The target is a bacterial enoyl-CoA hydratase: MLTFDTLAAFRAHVGQSLGTSEWVTITQDMVNDFAKATGDDQWIHVNAEMAKLSPFKTTIAHGFLTLSLAPKCMYGMYRVKSVKMGLNYGTNKVRFTSPVPTGSRVRMHAVLKEVEDQANGIKSVVEAVFELEGSAKPACVAELITLMFE

The starting design is a 72-residue minibinder: GYPYSPKGKELLAALAEFAEAAKGKWSEKTIREATAYFKSKMAAAKSDEEVEQLIYKVEQIIIYVEQRGNGF

Modelled complex:
Amino acid sequence: MLTFDTLAAFRAHVGQSLGTSEWVTITQDMVNDFAKATGDDQWIHVNAEMAKLSPFKTTIAHGFLTLSLAPKCMYGMYRVKSVKMGLNYGTNKVRFTSPVPTGSRVRMHAVLKEVEDQANGIKSVVEAVFELEGSAKPACVAELITLMFE
Amino acid sequence: GYPYSPKGKELLAALAEFAEAAKGKWSEKTIREATAYFKSKMAAAKSDEEVEQLIYKVEQIIIYVEQRGNGF
Repeated sequence: MLTFDTLAAFRAHVGQSLGTSEWVTITQDMVNDFAKATGDDQWIHVNAEMAKLSPFKTTIAHGFLTLSLAPKCMYGMYRVKSVKMGLNYGTNKVRFTSPVPTGSRVRMHAVLKEVEDQANGIKSVVEAVFELEGSAKPACVAELITLMFE
Repeated sequence: GYPYSPKGKELLAALAEFAEAAKGKWSEKTIREATAYFKSKMAAAKSDEEVEQLIYKVEQIIIYVEQRGNGF
């Protein structure tokens, strides 16, 4: 856990690592819940019998499920004590670069890429890489945008 | 039974469509294994409704293959 007392201290960290999250196991229950919540219940995610017939030989997680882990991962990696309000504002680029078989573990690596001043706050861009355990290729790469206000 | 019923013939046609759609996208081994799975399930089917469910599943795989190939 990295702790920054102020936005000024956080801004000074531009170009540096924000660390690595704990591993998250992607279970079939998680995938089923995500499918139910979003309506994306295509057989490759939720039908184990049919998914075994595919090139993946098992069900796979939605790419957006992996991306949706970002807030959980970030909460465990760093905080800015002076912030009174923060928003998960958006993303710049997201690429889903490998299938994530159910039962796999993923974790997020982050670098503070950019900080832009806002009225009473900042906009940060975090470069995030979701590592797939045992794979040289990431599950997902993304730029995550957060607004923070003091 | 398989392959003599009208629904059995319809499933065989769907499997031929699947194999053609998947050619060059999935490996030949994967195509053969998936085809064999559905033929085995048809041989065990006891009603036209069961075979209709198999046809529906093959159609879902065809849609996936046509949209994504071997992608995700």

The site has a helical part, with Trp43, Ile44, Met50 and Leu53 alongside the acidic Glu49. It continues through a loop from Ser54 to Lys57 and takes in a patch from Phe96 to Pro99. All structures and binding effects here are computed predictions, and none has been measured.

The binder's second helix sets Tyr37 against target Glu49 and Leu53, while its Thr30 and Glu33 engage target Lys57. Its third helix brings Ile61 and Tyr64 against target Trp43. From the binder's loops, Trp26 rests on target Ser54 and Pro55, and Phe72 on target Phe56 and the 96–99 patch. Each mutant is built on, and compared with, the best binder so far, called the working design. Substitutions always refer to the binder.

If Lys57→Gln/Asn70→Tyr/Phe72→Tyr is made, predicted binding is comparable, so the starting design stays. Gln57 lies against target Met50 as the lysine did, and Tyr70 finds no lasting partner. Tyr72 keeps target Thr97 through Pro99 but gives up Phe56 and Phe96, and binder Thr30 loses its hydrogen bond, all at little apparent cost.

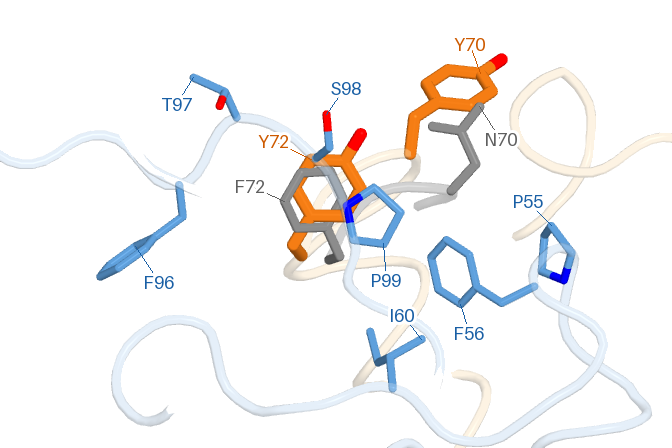
Phe72→Tyr and Asn70→Tyr, with old side chains in gray, new ones in orange, and target residues including Phe56 and Pro99 in blue. Throughout, dashed lines are the polar contacts of just the one model drawn; a bond that most other predictions lack is treated as absent in the text.

With Thr30→Tyr/Phe72→Gln introduced, predicted affinity falls sharply, and the binder cannot be placed reliably. The threonine that bonded to target Lys57 and the ring that covered the 96–99 patch are both gone, and either loss could be responsible.

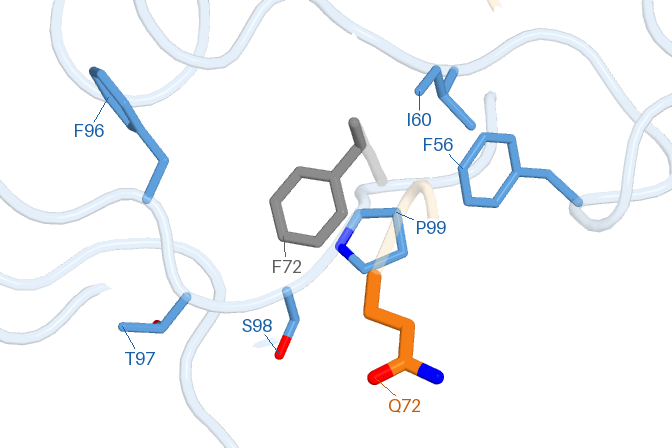
Phe72→Gln, overlaid on the earlier pose, beside target Phe56 and Phe96 to Pro99.

The Gln53→Arg/Lys57→Met mutant is expected to gain affinity. Binder position 53 had no stable contact, but arginine forms a salt bridge with target Glu49, while binder Lys41 loses its own. Met57 keeps target Met50 and also leans on Glu49. The pair plausibly divides the work well, with one matching the charge and the other offering a flexible nonpolar surface. This becomes the working design.

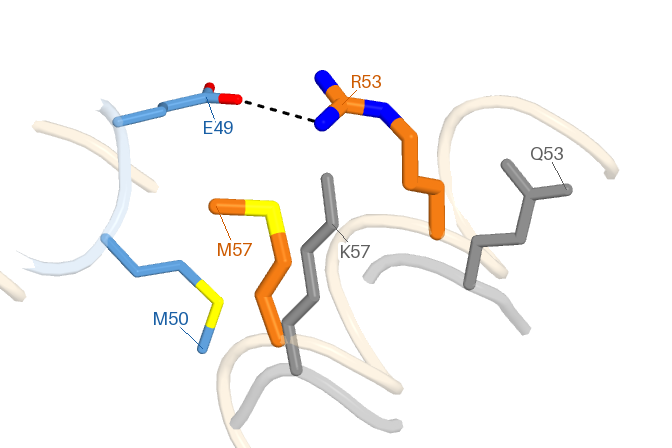
Gln53→Arg and Lys57→Met beside target Glu49 and Met50.

In terms of modelled binding, Arg32→Glu/Met57→Lys makes the binder inferior to the working design. The restored lysine touches target Met50 and forms a salt bridge with Glu49, and binder Arg68 gains a hydrogen bond to target Gln42. More polar contacts are thus no guarantee of improvement. Methionine may suit this spot better, though position 32 could matter even without engaging the target.

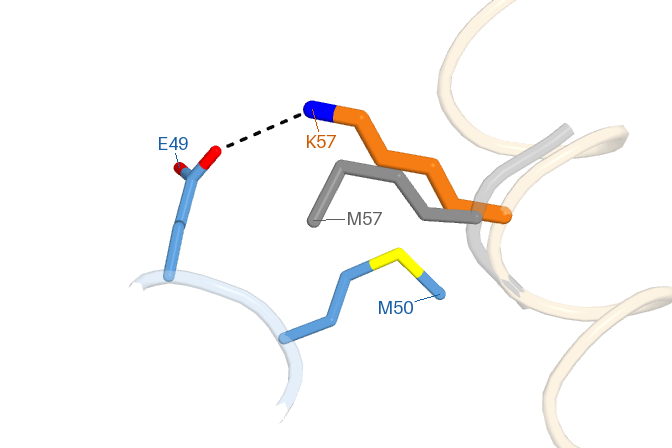
Met57→Lys beside target Glu49 and Met50.

Calculations indicate that Ala34→Met/Gln60→Leu strongly disfavors complex formation. Met34 presses on target Leu53, which alanine only grazed, but binder Phe38 loses that same partner, perhaps through crowding. Leu60 only brushes target Trp43, without the backbone hydrogen bond seen with glutamine. Binder Lys41 regains its salt bridge, while Trp26 and Met57 lose some packing.

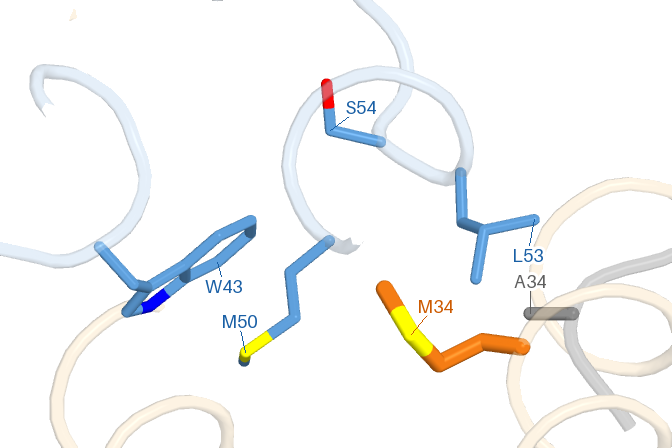
Ala34→Met with target Trp43, Met50, Leu53 and Ser54.

Following Ile61→Trp/Arg68→Glu, the modelled complex shows impaired binding. Tryptophan keeps target Trp43 and Met50 and reaches Leu53, while position 68 gives up a faint touch on target Gln42. Binder Tyr64 and Phe72 gain packing, but the Glu33 salt bridge, the Phe38 contact and the Gln60 hydrogen bond disappear. The bulky indole may fit only at its neighbors' expense.

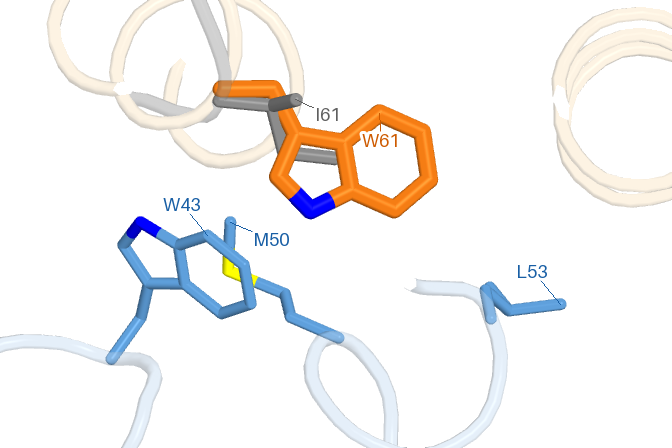
Ile61→Trp with target Trp43, Met50 and Leu53.

If Tyr37→Phe/Phe72→Leu is made, binding is predicted to be poorer. Phe37 still lies against target Glu49 and Leu53, but has no hydroxyl to bond with the glutamate. Leu72 covers only target Ser98 and Pro99. Both substitutions look conservative, yet each removes something specific.

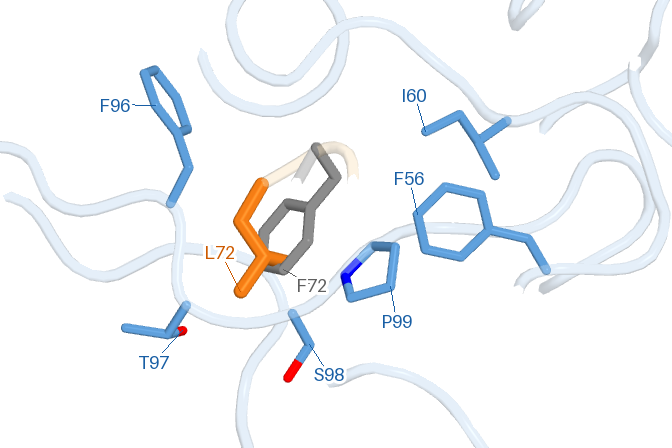
Phe72→Leu beside target Phe56 and Phe96 to Pro99.

With Tyr37→Pro/Met57→Glu/Gln60→Met introduced, computed affinity drops steeply, and no trustworthy arrangement of the complex emerges. Proline removes the tyrosine's ring and may distort the second helix, while Glu57 would put a negative charge near target Glu49. The part played by Met60 cannot be separated out.

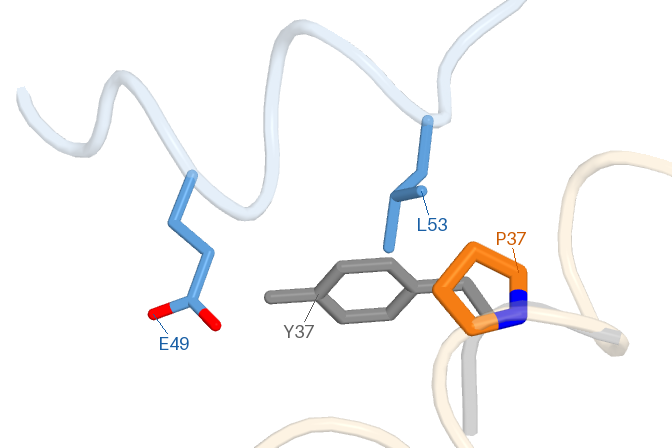
Tyr37→Pro, overlaid on the earlier pose, beside target Glu49 and Leu53.

The Glu49→Ala/Gln60→Lys/Ile63→Glu mutant is predicted to gain affinity. Lys60 keeps the backbone hydrogen bond to target Trp43, and binder positions 49 and 63 have no persistent contact before or after. The contacts do not explain the gain. All three substitutions enter the working design.

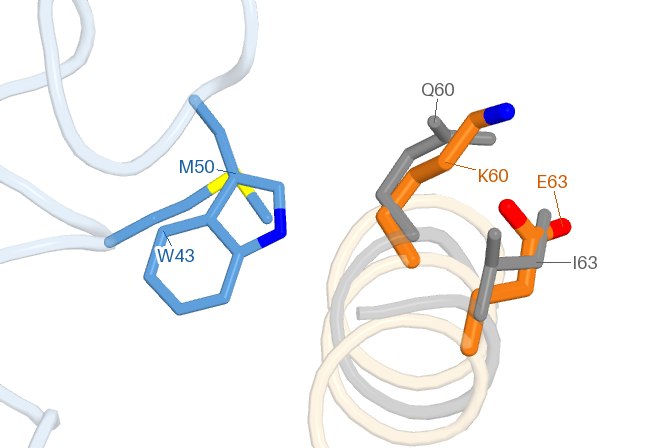
Gln60→Lys and Ile63→Glu with target Trp43 and Met50.

For predicted binding, Ile61→Gln/Phe72→Leu leaves the binder far inferior, with its placement uncertain. A polar amide replaces the isoleucine that sat against target Trp43 and Met50, and the terminal ring goes too. This probably weakens two separate nonpolar contacts at once.

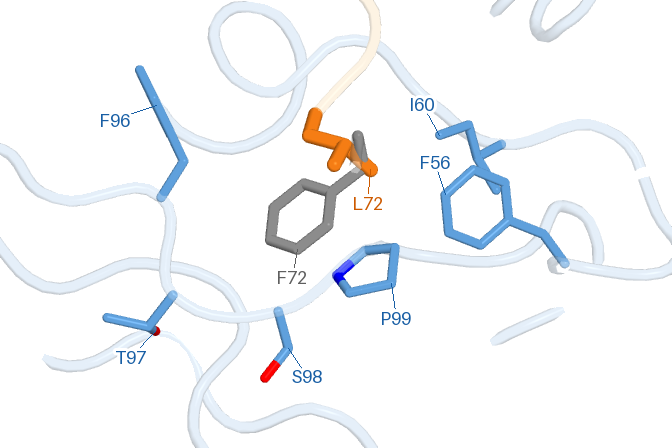
Phe72→Leu with target Phe56, Ile60 and Phe96 to Pro99.

The calculations suggest that Tyr37→Arg/Lys60→Ser heavily disfavors the complex. Arg37 keeps target Leu53 but leaves Glu49, bonding instead to the target backbone from Lys52 to Ser54. Ser60 touches target Trp43 without the hydrogen bond. The binder shifts, gaining contact with target Pro55 and Phe56 while its Ile61 leaves target Met50, and the new arrangement seems a poor exchange.

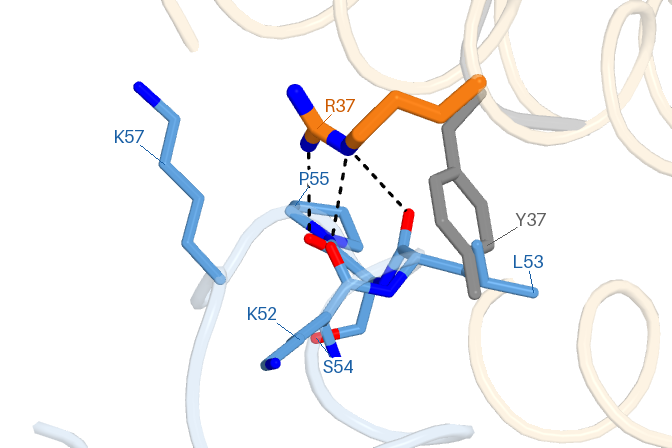
Tyr37→Arg beside target Lys52 to Pro55, with the old binder overlaid on the new pose.

Following Ala34→Val/Ile61→Val/Phe72→Met, predicted binding is severely impaired, and there is no dependable structure to inspect. Val61 offers less surface to target Trp43 and Met50, Met72 lacks a flat ring, and valine suits a helix less well than the alanine at 34. Any of these could contribute.

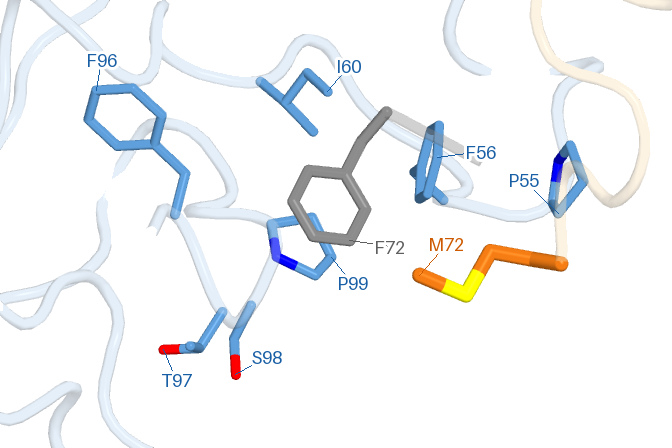
Phe72→Met, overlaid on the earlier pose, near target Phe56 and Phe96 to Pro99.

If Lys60→Tyr/Gly71→Ile is made, binding is expected to be much poorer. Tyr60 preserves the backbone hydrogen bond to target Trp43, while Ile71 loses glycine's glancing contact with target Phe56. Next door, binder Phe72 slips off target Phe96 and Thr97, so the tail may need glycine's flexibility to seat its ring. Binder Thr30 also trades its hydrogen bond for contact with target Pro55.

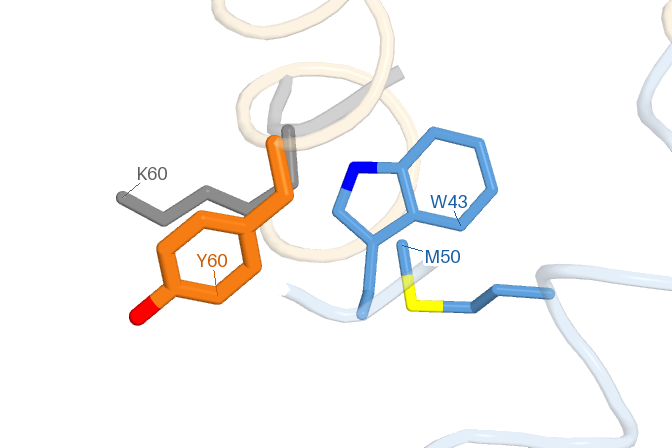
Lys60→Tyr beside target Trp43 and Met50.

With Trp26→Tyr/Phe38→Met/Lys41→Met introduced, modelled affinity plunges, and the binder finds no convincing position. Lys41 was by now hardly touching target Glu49. That casts more suspicion on replacing the rings that rested on target Leu53, Ser54 and Pro55, though no substitution is tested alone.

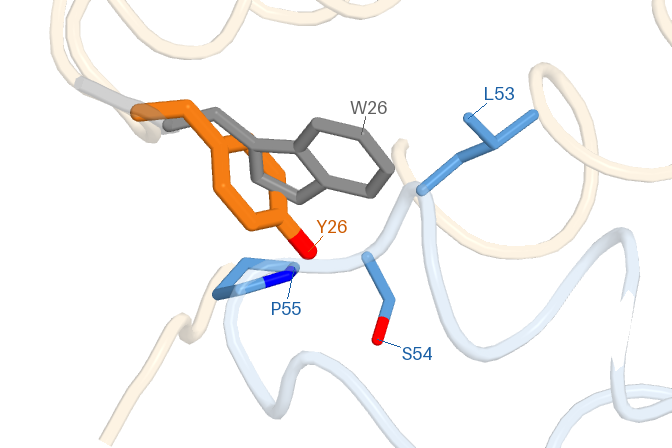
Trp26→Tyr, overlaid on the earlier pose, beside target Leu53, Ser54 and Pro55.

The Ile61→Val/Phe72→Leu mutant is predicted to lose a great deal of affinity, and its docking is unresolved. Leu72 appeared earlier alongside Phe37 with a milder loss. The backgrounds differ, but the comparison hints that trimming even one carbon from the side chain facing target Trp43 and Met50 is costly.

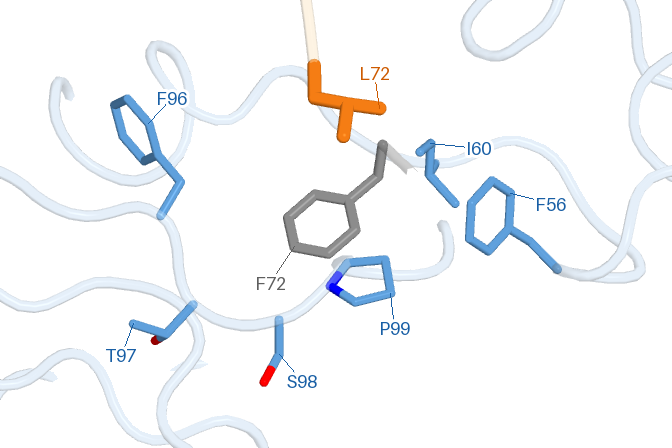
Phe72→Leu, overlaid on the earlier pose, near target Phe56 and Phe96 to Pro99.

In computed binding, Tyr37→Gln/Ile61→Thr puts the binder far below the working design, again without a reliable pose. Smaller polar side chains replace those that covered target Leu53, Trp43 and Met50. Binder Phe72 is intact here, so it apparently cannot hold the complex when the helical contacts are weakened.

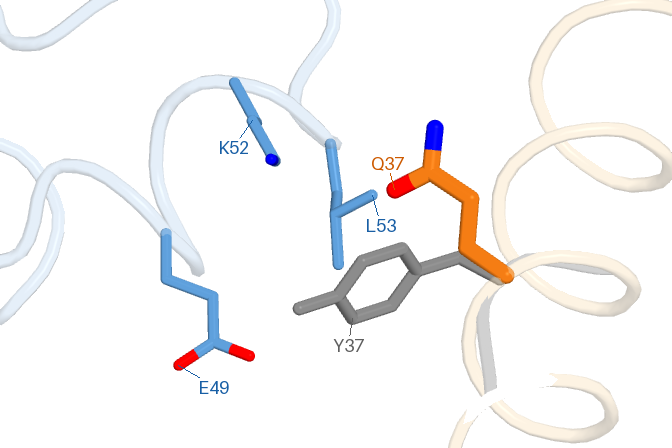
Tyr37→Gln, overlaid on the earlier pose, beside target Glu49, Lys52 and Leu53.

Calculations indicate that Ser47→Asp/Met57→Trp is roughly neutral toward complex formation. Position 47 stays out of the interface. Trp57 keeps target Met50 and exchanges Glu49 for Trp43, while binder Arg53 loses its salt bridge and Tyr37 replaces Ile61 against target Met50. Gains and losses may cancel, and the working design is unchanged.

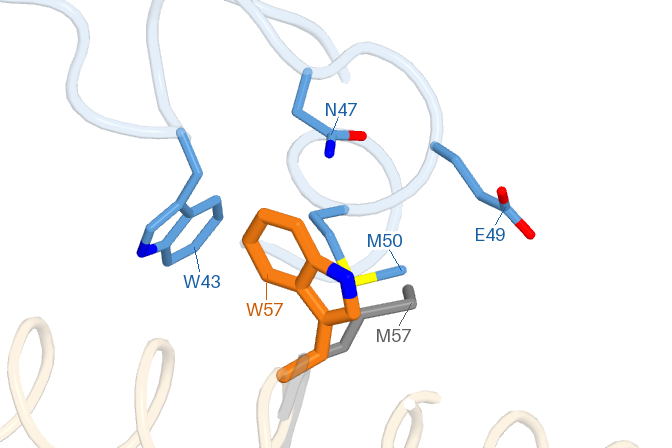
Met57→Trp with target Trp43, Asn47, Glu49 and Met50.

Following Ile61→Phe/Glu66→Ile, the complex shows improved predicted binding. Phe61 holds target Trp43 and Met50 and extends to Leu53, as tryptophan did, but binder Glu33 and Phe38 now keep their contacts. Binder Lys60 trades its hydrogen bond for packing against target Met50, and binder Thr30 picks up target Pro55. A phenyl ring may be a better size for this space, although Ile66 could contribute without steadily touching the target. Both substitutions are carried forward.

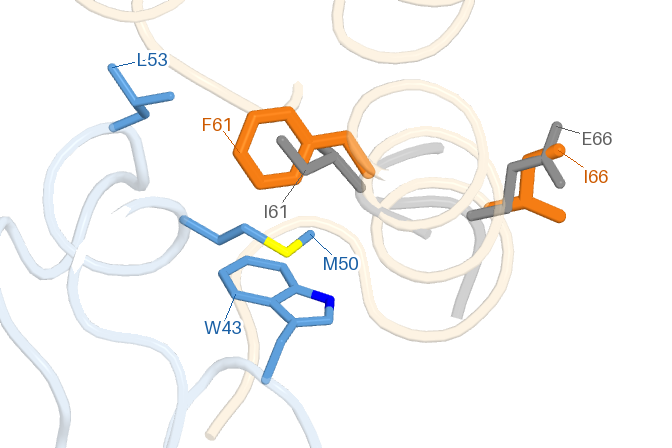
Ile61→Phe and Glu66→Ile with target Trp43, Met50 and Leu53.

If Glu33→Met/Phe72→Asp is made, modelled binding is poorer. Met33 cannot keep the salt bridge to target Lys57. Asp72 lets go of target Phe56 and Thr97 through Pro99, presumably because a small charged group prefers water to that surface. Binder Tyr64 also loses target Ile44.

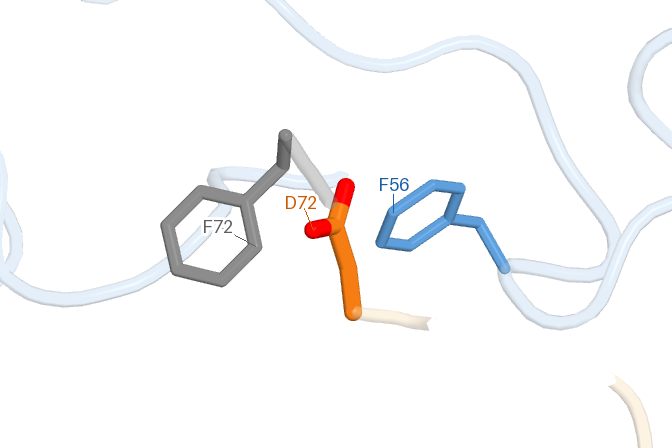
Phe72→Asp near target Phe56, with the old binder overlaid on the new pose.

The best design overall therefore carries Glu49→Ala/Gln53→Arg/Lys57→Met/Gln60→Lys/Ile61→Phe/Ile63→Glu/Glu66→Ile. It is predicted to bind far better than the start, with a confidently modelled interface.

Its sequence is: GYPYSPKGKELLAALAEFAEAAKGKWSEKTIREATAYFKSKMAAAKSDAEVERLIYMVEKFIEYVIQRGNGF

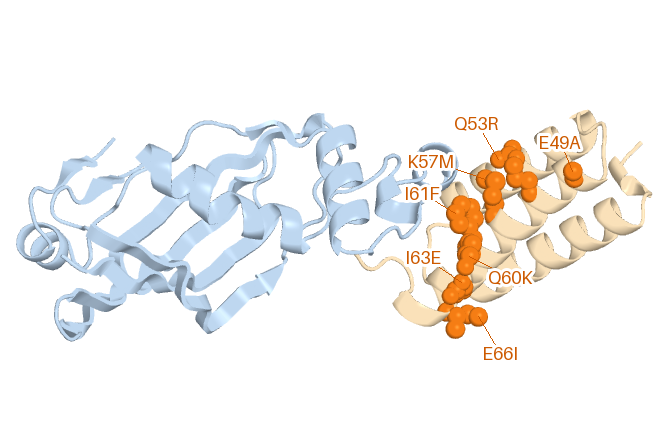
The final complex, with the target in pale blue, the binder in pale orange, and side chains that differ from the start as orange spheres.

What the predictions favor against this target is close nonpolar coverage of its Trp43, Met50 and Leu53. At binder position 61, phenylalanine features in the best design, whereas mutants with tryptophan, valine or a polar residue all fare worse. Binder Phe38, Met57, Lys60 and Tyr64 complete that surface, with some latitude at 57. Along the target's loops, the favored designs keep binder Trp26 and an aromatic ring at 72, preceded by glycine.

The predictions also favor partners for the target's charges: binder Arg53 and the Tyr37 hydroxyl for target Glu49, and binder Glu33 and Thr30 for target Lys57. Because the substitutions came in groups, each preference is an inference. Taken together, they argue against replacing Tyr37, removing the ring at 72, shrinking position 61, or adding bulk that wins one contact by displacing others.